The target is a bacterial VRR-NUC domain-containing protein, or possibly one domain of it. The binder, a nanobody, is modelled against a helix near the end of the target sequence, an adjacent strand and the loop that follows the helix.

Target sequence: MTMHAISLRDPRPVSEESIQRAVIQHLKLTAAPGVVYFHCPNGEARSKATGARLKAMGVRRGVADICLVLPSGRSAFLELKSAKGRPSDEQKAFAADVSKSGALYAVAASIDQALQILIEWGALNARKEAA

Starting nanobody: DVQLQESGGGSVQAGGSLTLSCTASGLTENTGAIGWYRQAPGKERELIATIARRGRAYYKDSVQGRFIITRDNTGDNTKSTVTLQMNRLKPEDTAVYYCNTVNLRTGEDTWGQGTRVTVSS

Co-folded model of the target and the binder:
């Protein structure tokens, strides 16, 4: 019996959703003690009437994909992009506004970049080197 | 502009040790952690260790306990030396090792040229 090789099409570009799922998985496993993290949902499928209502209730365009509160109490916002993505004007405005308030903001275009950012922020548990 | 330069690659027998060094310059407050990636033949480049400006380190499970990343910053924080001490090396550690950082604001990577590590059985 000949096993057909699984036809692997060229992988689609790594999506923001797939990066986000992986980052959330890492946070579930290794978030530093006292870190609070959550997704700020924007752009999910919704009717126009629901969208107008949510805007009236304070939903804001351009909010980062992952929101964090670090153990110090400092807010941090992680925007996720595909490798070719560029920030929108709303995302740039959000970044500027939260940075003025003293929050951290960063953009990651890969899972590995997100990990480096989260380490820089102290959001992930550091592992001690074995002797 | 951020510039990274690796050194210290070479050949070693299994069980041996090597130390890689990355000199980094042009660092700003928008420069993220400095990390080591590796790319084995036929595989994708993978992050194996990274270290924050303040010294918090992360290691992939495959190198945890064998590799030690350290970082020494200049007083004005525009330059750093990041060292990866690799102990108890295995043939599967054979790869090109790259120093990297990410721009926190834009998500753009900066890469060094790479240094080859070969571990023979």
């Amino acid at each position: 019996m000949t096993m057909h090789a699984i036809s692997l099409r060229d992988p689609r570009p790594v999506s923001e959703e797939s990066i986000q799922r992986a980052v959330i998985q890492h946070l579930k496993l290794t978030a530093a003690p006292g870190v609070v993290y959550f997704h700020c949902p924007n752009g999910e499928a919704r009717s126009k009437a629901t969208g107008a209502r949510l805007k009236a209730m304070g939903v804001r365009r351009g909010v980062a994909d992952i929101c964090l509160v670090l153990p110090s109490g400092r807010s941090a916002f992680l925007e996720l992009k595909s490798a070719k993505g560029r920030p929108s004007d709303e995302q740039k405005a959000f970044a500027a506004d939260v940075s003025k308030s003293g929050a951290l903001y960063a953009v990651a275009a890969s899972i590995d970049q997100a990990l480096q950012i989260l380490i820089e922020w102290g959001a992930l548990n550091a592992r001690k080197e074995a002797a | 502009d951020v510039q990274l330069q690796e050194s210290g690659g070479g050949s070693v027998q299994a069980g041996g040790s090597l130390t890689l060094s990355c000199t980094a310059s042009g660092l700003t407050e928008n420069t993220g952690a400095i990390g080591w990636y590796r790319q084995a033949p036929g595989k994708e480049r993978e992050l194996i260790a990274t270290i924050a400006r303040r010294g918090r380190a992360y290691y992939k499970d495959s190198v945890q306990g064998r590799f030690i990343i350290t970082r020494d910053n200049t007083g004005d924080n525009t330059k750093s030396t990041v060292t990866l001490q690799m102990n108890r090396l295995k043939p599967e550690d054979t790869a090109v090792y790259y120093c990297n950082t990410v721009n926190l604001r834009t998500g753009e990577d900066t890469w060094g040229q790479g240094t080859r590590v070969t571990v023979s059985s």

All structures and outcomes here are computed predictions, not laboratory measurements. Residues are numbered sequentially along each chain, not by an antibody scheme. Each mutant is compared with its parent, the best design so far.

## Mutant 1: position 50

Changing threonine 50 to histidine in the nanobody's CDR2 is predicted to be very harmful. Thr50 hydrogen-bonds to target Gln116 and rests against Gln116 and Ile119, whereas the mutant cannot be placed reliably. The ring may not fit so close to the helix.

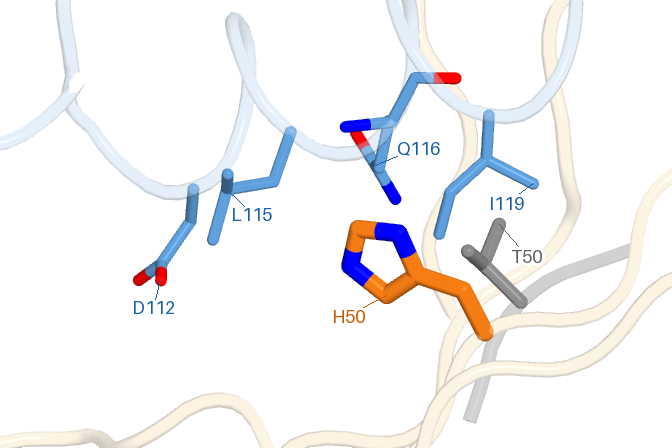
Threonine 50 (gray) to histidine (orange), with target Asp112, Leu115, Gln116 and Ile119 in blue. Each close-up shows one of several predicted models, with close polar atoms joined by dashes; the text counts only contacts that most of the models share.

## Mutant 2: position 104

With leucine 104 to methionine in CDR3, predicted binding is stronger. Both residues form a backbone hydrogen bond with target Val107 and contact target Ile117, but methionine also reaches target Ala106 and Glu120. Its longer, flexible side chain probably fits better between strand and helix. This mutant becomes the parent.

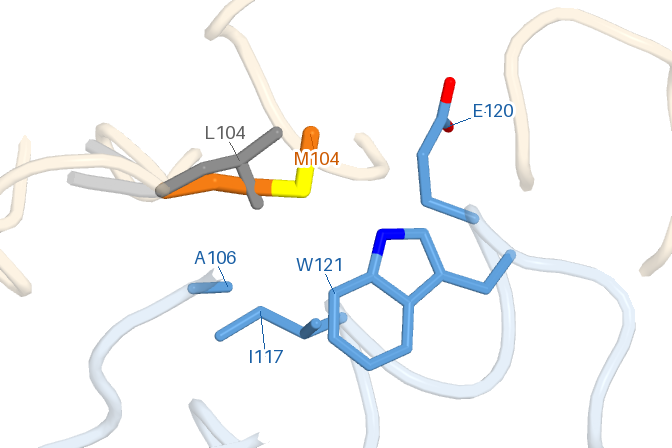
Leucine 104 to methionine, with target Ala106, Ile117, Glu120 and Trp121.

## Mutant 3: positions 50 and 104

Combining threonine 50 to histidine with methionine 104 to isoleucine is expected to hurt greatly. No dependable binding mode emerges. His50 has that effect alone, so the result says little about Ile104.

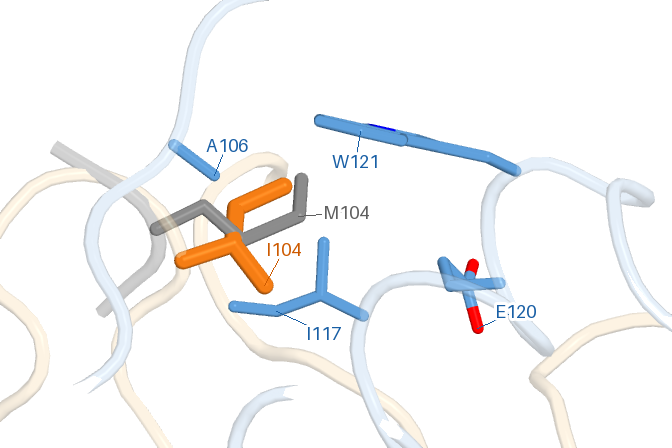
Methionine 104 to isoleucine, with target Ala106, Ile117, Glu120 and Trp121.

## Mutant 4: position 58

Tyrosine 58 to lysine in CDR2 gives much lower predicted affinity. Tyr58 lies against target Leu115 and Ile119, and with lysine the nanobody's placement becomes uncertain. A charged side chain is probably a poor cover for this hydrophobic patch.

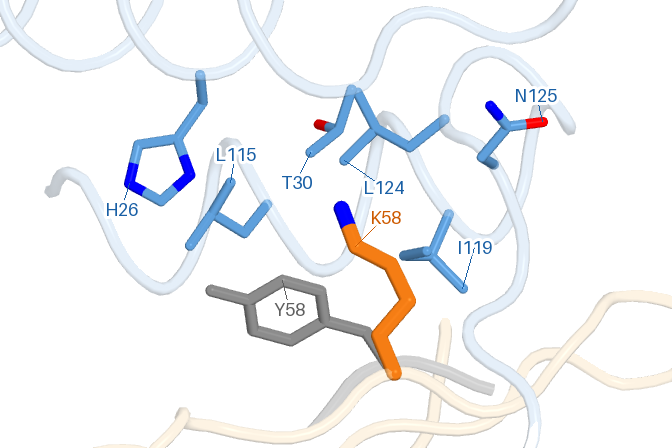
Tyrosine 58 to lysine, overlaid on the parent's pose, with target Leu115, Ile119 and Leu124.

## Mutant 5: position 56

Arginine 56 to leucine in CDR2 is predicted to be harmless. Arg56 contacts target Gly122 and hydrogen-bonds to the backbone of target Leu124. Leucine meets target Lys128 instead, while binder Val102 gains contact with target Ile117. These exchanges appear to balance, and the parent is retained.

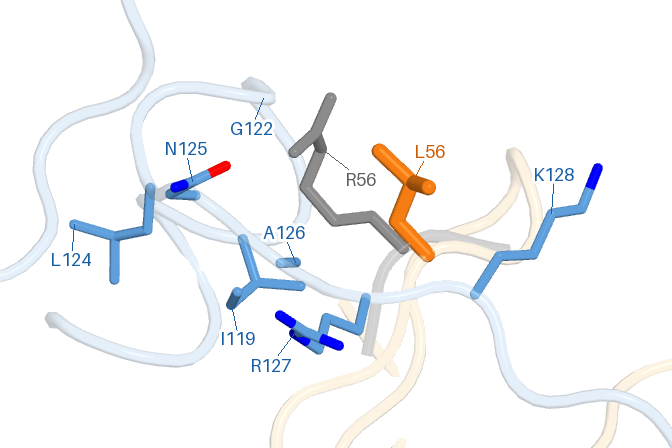
Arginine 56 to leucine, with target Gly122, Leu124 and Lys128.

## Mutant 6: position 107

Glycine 107 to histidine in CDR3 leaves predicted binding about the same. The residue's backbone still hydrogen-bonds to target Gln113, and histidine adds contacts with target Val107, Ala108 and Ala109. The extra surface brings no evident benefit, so Gly107 stays.

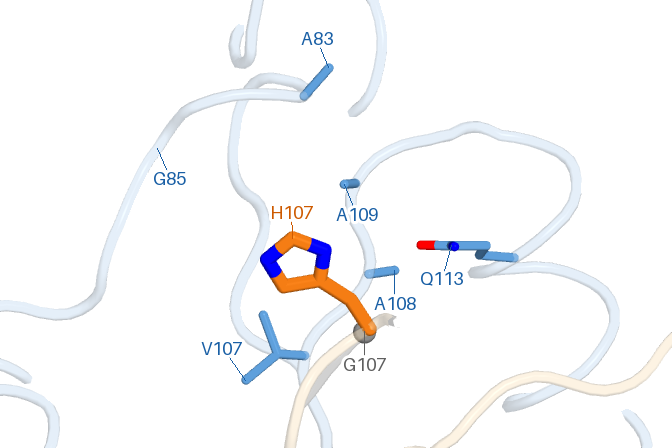
Glycine 107 to histidine, with target Val107, Ala108, Ala109 and Gln113.

## Mutant 7: positions 31 and 53

The predicted effect of threonine 31 to isoleucine in CDR1 with arginine 53 to glutamate in CDR2 is strongly negative. Thr31 only grazes target Glu120, but Arg53 holds it through a salt bridge and a backbone hydrogen bond. The mutant has no reliable placement. Repulsion between the glutamates is a plausible cause, although neither mutation is tested alone.

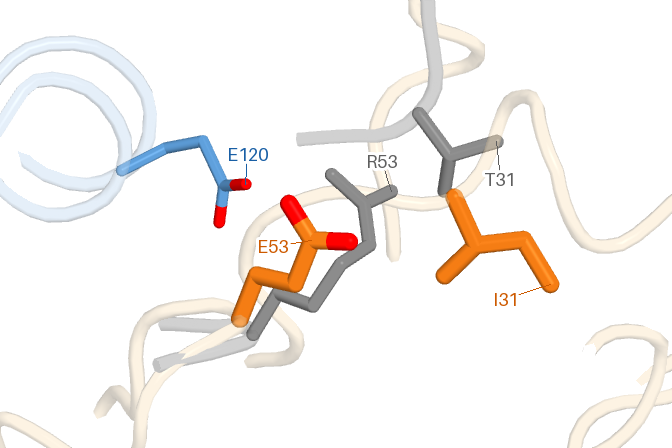
Arginine 53 to glutamate and threonine 31 to isoleucine, overlaid on the parent's pose, with target Glu120.

## Mutant 8: position 50

With threonine 50 to lysine, predicted binding is much weaker. Lysine adds contact with target Leu115 but lacks threonine's hydrogen bond to target Gln116. Binder Tyr37 also loses its bond to Gln116, and binder Leu47 and Tyr58 lose contact with Gln116 and Leu115, respectively. The longer side chain seems to displace its neighbours.

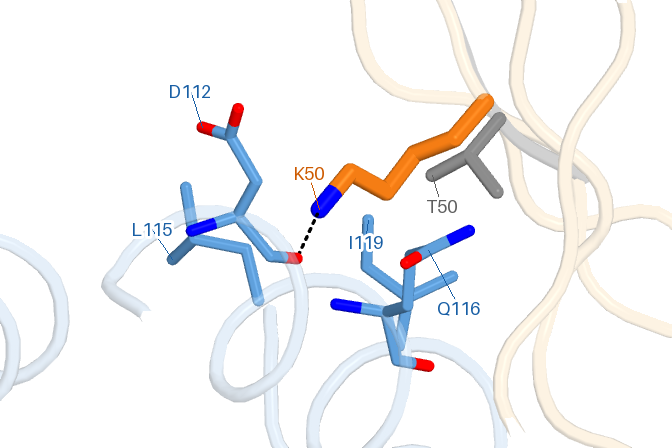
Threonine 50 to lysine, with target Asp112, Leu115, Gln116 and Ile119.

## Mutant 9: positions 29 and 102

Glutamate 29 to proline in CDR1 with valine 102 to leucine in CDR3 is predicted to be neutral. Position 29 makes no persistent target contact in either form. Leu102 keeps valine's contact with target Gln113 and adds target Ile117, while binder Asp109 stops packing against Gln113. Neither mutation is kept.

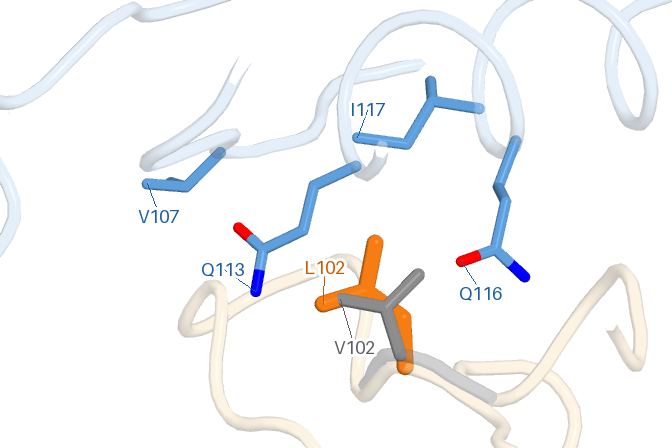
Valine 102 to leucine, with target Val107, Gln113, Gln116 and Ile117.

## Mutant 10: position 50

Threonine 50 to glutamine is expected to hurt severely. Glutamine hydrogen-bonds to the backbone of target Leu115 instead of to target Gln116. Despite gains elsewhere, binder Leu47 again parts from Gln116 and binder Tyr58 from Leu115, suggesting that new contacts cannot replace the original fit.

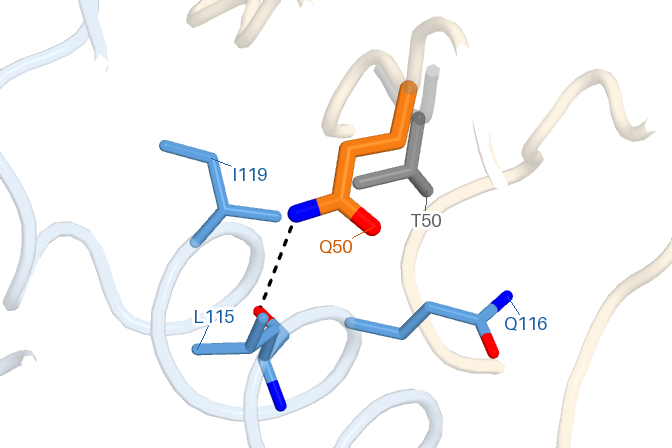
Threonine 50 to glutamine, with target Leu115, Gln116 and Ile119.

## Mutant 11: positions 105 and 109

Arginine 105 to leucine with aspartate 109 to serine, both in CDR3, leaves predicted affinity essentially unchanged. Arg105's hydrogen bond to target Ser99 is lost, and leucine only brushes target Tyr105 and Val107. Ser109 keeps aspartate's hydrogen bond to target Gln113 without its packing. Binder Tyr37 and Leu47 gain packing against target Gln116 and Leu115, respectively. The parent is retained.

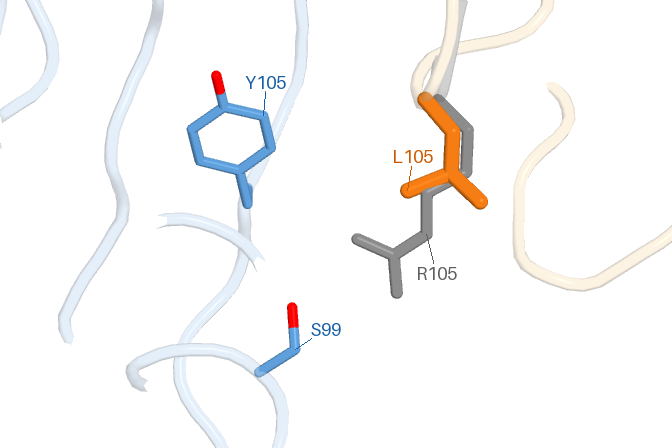
Arginine 105 to leucine, with target Ser99 and Tyr105.

## Mutant 12: position 50

Threonine 50 to tyrosine is predicted to be harmful. Tyrosine preserves the hydrogen bond to target Gln116, which may explain why it costs less than the earlier replacements despite its bulk. However, binder Tyr37 switches its hydrogen bond from Gln116 to target Asp112, and binder Leu47 and Tyr58 lose the same contacts as with glutamine.

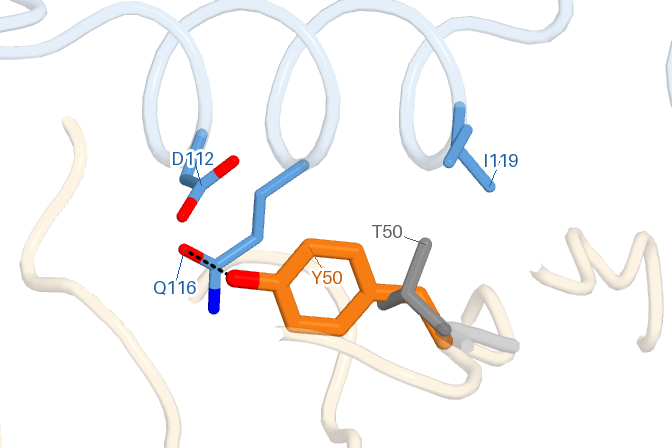
Threonine 50 to tyrosine, with target Asp112, Gln116 and Ile119.

## Mutant 13: positions 106 and 109

Threonine 106 to glutamate with aspartate 109 to serine, both in CDR3, is predicted to be helpful. Thr106 hardly reaches target Val107, whereas Glu106 hydrogen-bonds through its backbone to target Lys81. A negative charge may suit that lysine, though no salt bridge is seen. Ser109 keeps the bond to target Gln113, binder Tyr37 and Leu47 gain the packing seen in mutant 11, and binder Arg56 meets target Ile119.

Ser109 also appears in that neutral mutant, which hints at a role for Glu106, but neither mutation is isolated. Both pass into the new parent.

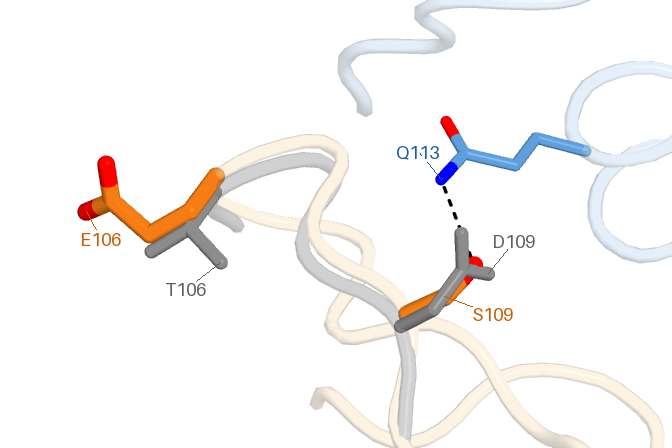
Aspartate 109 to serine and threonine 106 to glutamate, with target Gln113.

## Mutant 14: position 50

In the new parent, threonine 50 to lysine gives much lower predicted affinity. Here Thr50 touches target Gln116 and Ile119 without a hydrogen bond, so its value probably lies in its compact shape. Lysine bonds to the backbone of target Asp112, and binder Tyr58 gains bonds to the target loop. Yet binder Tyr37 loses its hold on Gln116, and binder Leu47 its packing against Asp112.

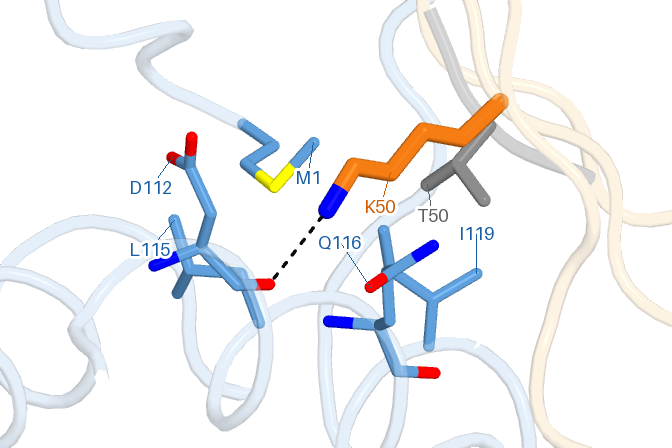
Threonine 50 to lysine, with target Asp112, Leu115, Gln116 and Ile119.

## Mutant 15: positions 53 and 107

With arginine 53 to lysine and glycine 107 to methionine, predicted binding is weaker. Lys53 keeps the backbone hydrogen bond to target Glu120 but loses the salt bridge. Met107 spreads across target Lys81, Gly85, Pro87, Val107 and Ala109, giving up glycine's backbone bond to target Gln113. Either loss could be responsible.

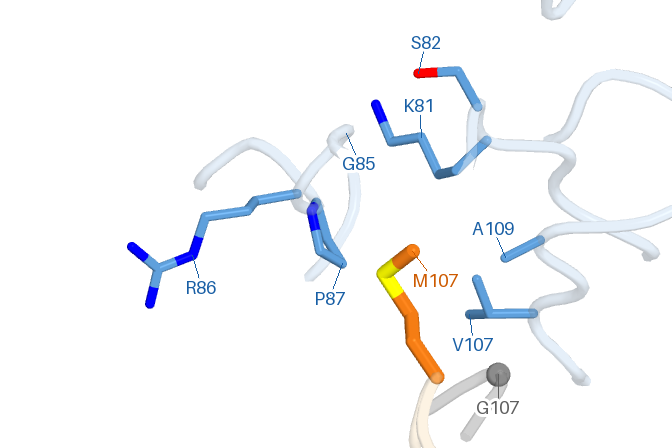
Glycine 107 to methionine, with target Lys81, Gly85, Pro87, Val107 and Ala109.

## Mutant 16: positions 56 and 59

Arginine 56 to glycine with tyrosine 59 to threonine, both in CDR2, is predicted to be harmless. Arg56's packing and its bond to target Leu124 give way to glancing contacts, as does Tyr59's packing against target Arg127. Binder Ala57 gains contact with target Glu129. These loop-facing side chains seem dispensable, but the parent stays.

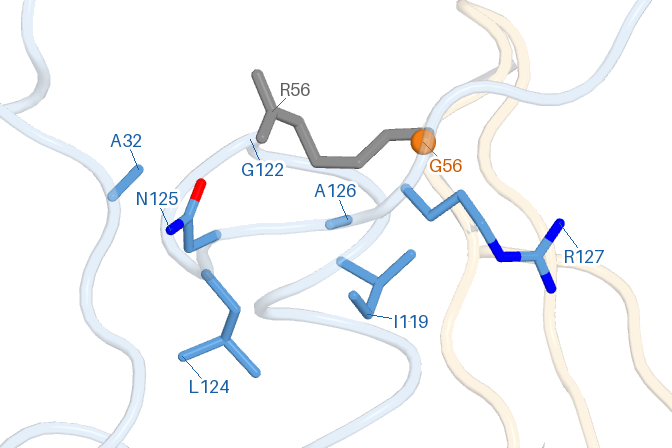
Arginine 56 to glycine, with target Ile119, Gly122, Leu124, Ala126 and Arg127.

## Mutant 17: positions 58 and 102

Tyrosine 58 to aspartate with valine 102 to alanine has a strongly negative predicted effect. The nanobody shifts on the target. Asp58 contacts target Ile119 and Arg127, but both it and binder Leu47 lose target Leu115, while Ala102 still meets target Gln113. As in mutant 4, replacing the ring with a charge is a likely cause, though Ala102 may contribute.

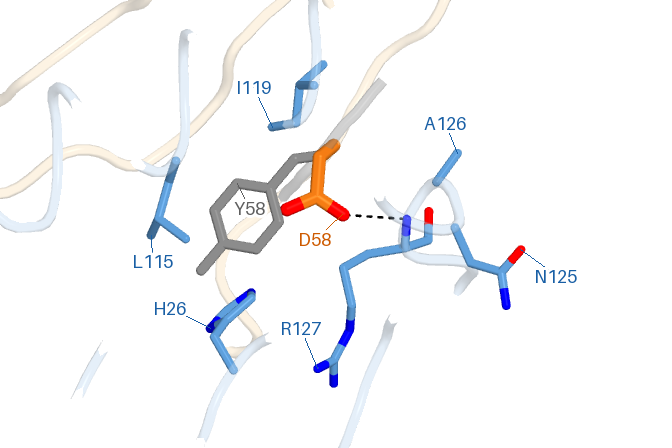
Tyrosine 58 to aspartate, with target Leu115, Ile119 and Arg127.

## Final design and target preferences

The best design is mutant 13, which differs from the start by Met104, Glu106 and Ser109. Its predicted binding is much stronger than the starting nanobody's, and its interface is modelled with confidence.

Final sequence: DVQLQESGGGSVQAGGSLTLSCTASGLTENTGAIGWYRQAPGKERELIATIARRGRAYYKDSVQGRFIITRDNTGDNTKSTVTLQMNRLKPEDTAVYYCNTVNMREGESTWGQGTRVTVSS

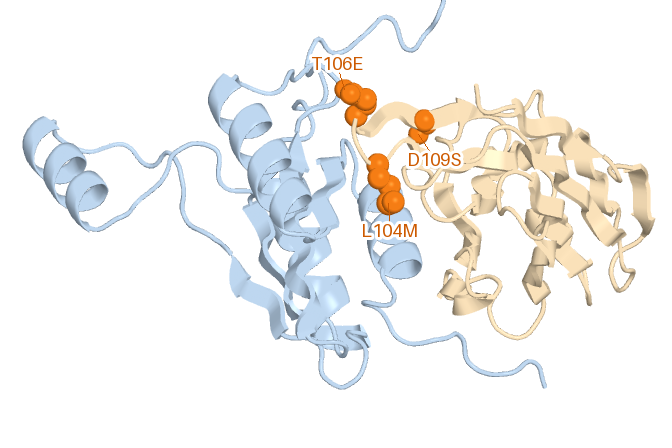
The final complex, with the target pale blue, the binder pale orange and side chains that differ from the start as orange spheres.

The predictions favor a binder fitted closely around target Gln116, using Ala33, Tyr37, Leu47, Asn100 and a compact threonine at position 50. They also favor aromatic Tyr58 over target Leu115 and Ile119, and probably Arg53 opposite target Glu120. In CDR3, they prefer a flexible, hydrophobic methionine at 104 between the target's strand and helix, along with the Glu106 and Ser109 pair, with hydrogen bonds to target Val107 and Gln113 preserved.

The changes to avoid are larger side chains at binder position 50, a charge in place of the ring at 58 and, most likely, an acid at 53. Binder positions 29, 56, 59 and 105 tolerate the substitutions tried, and added contacts at 102 or 107 bring no evident gain in predicted affinity.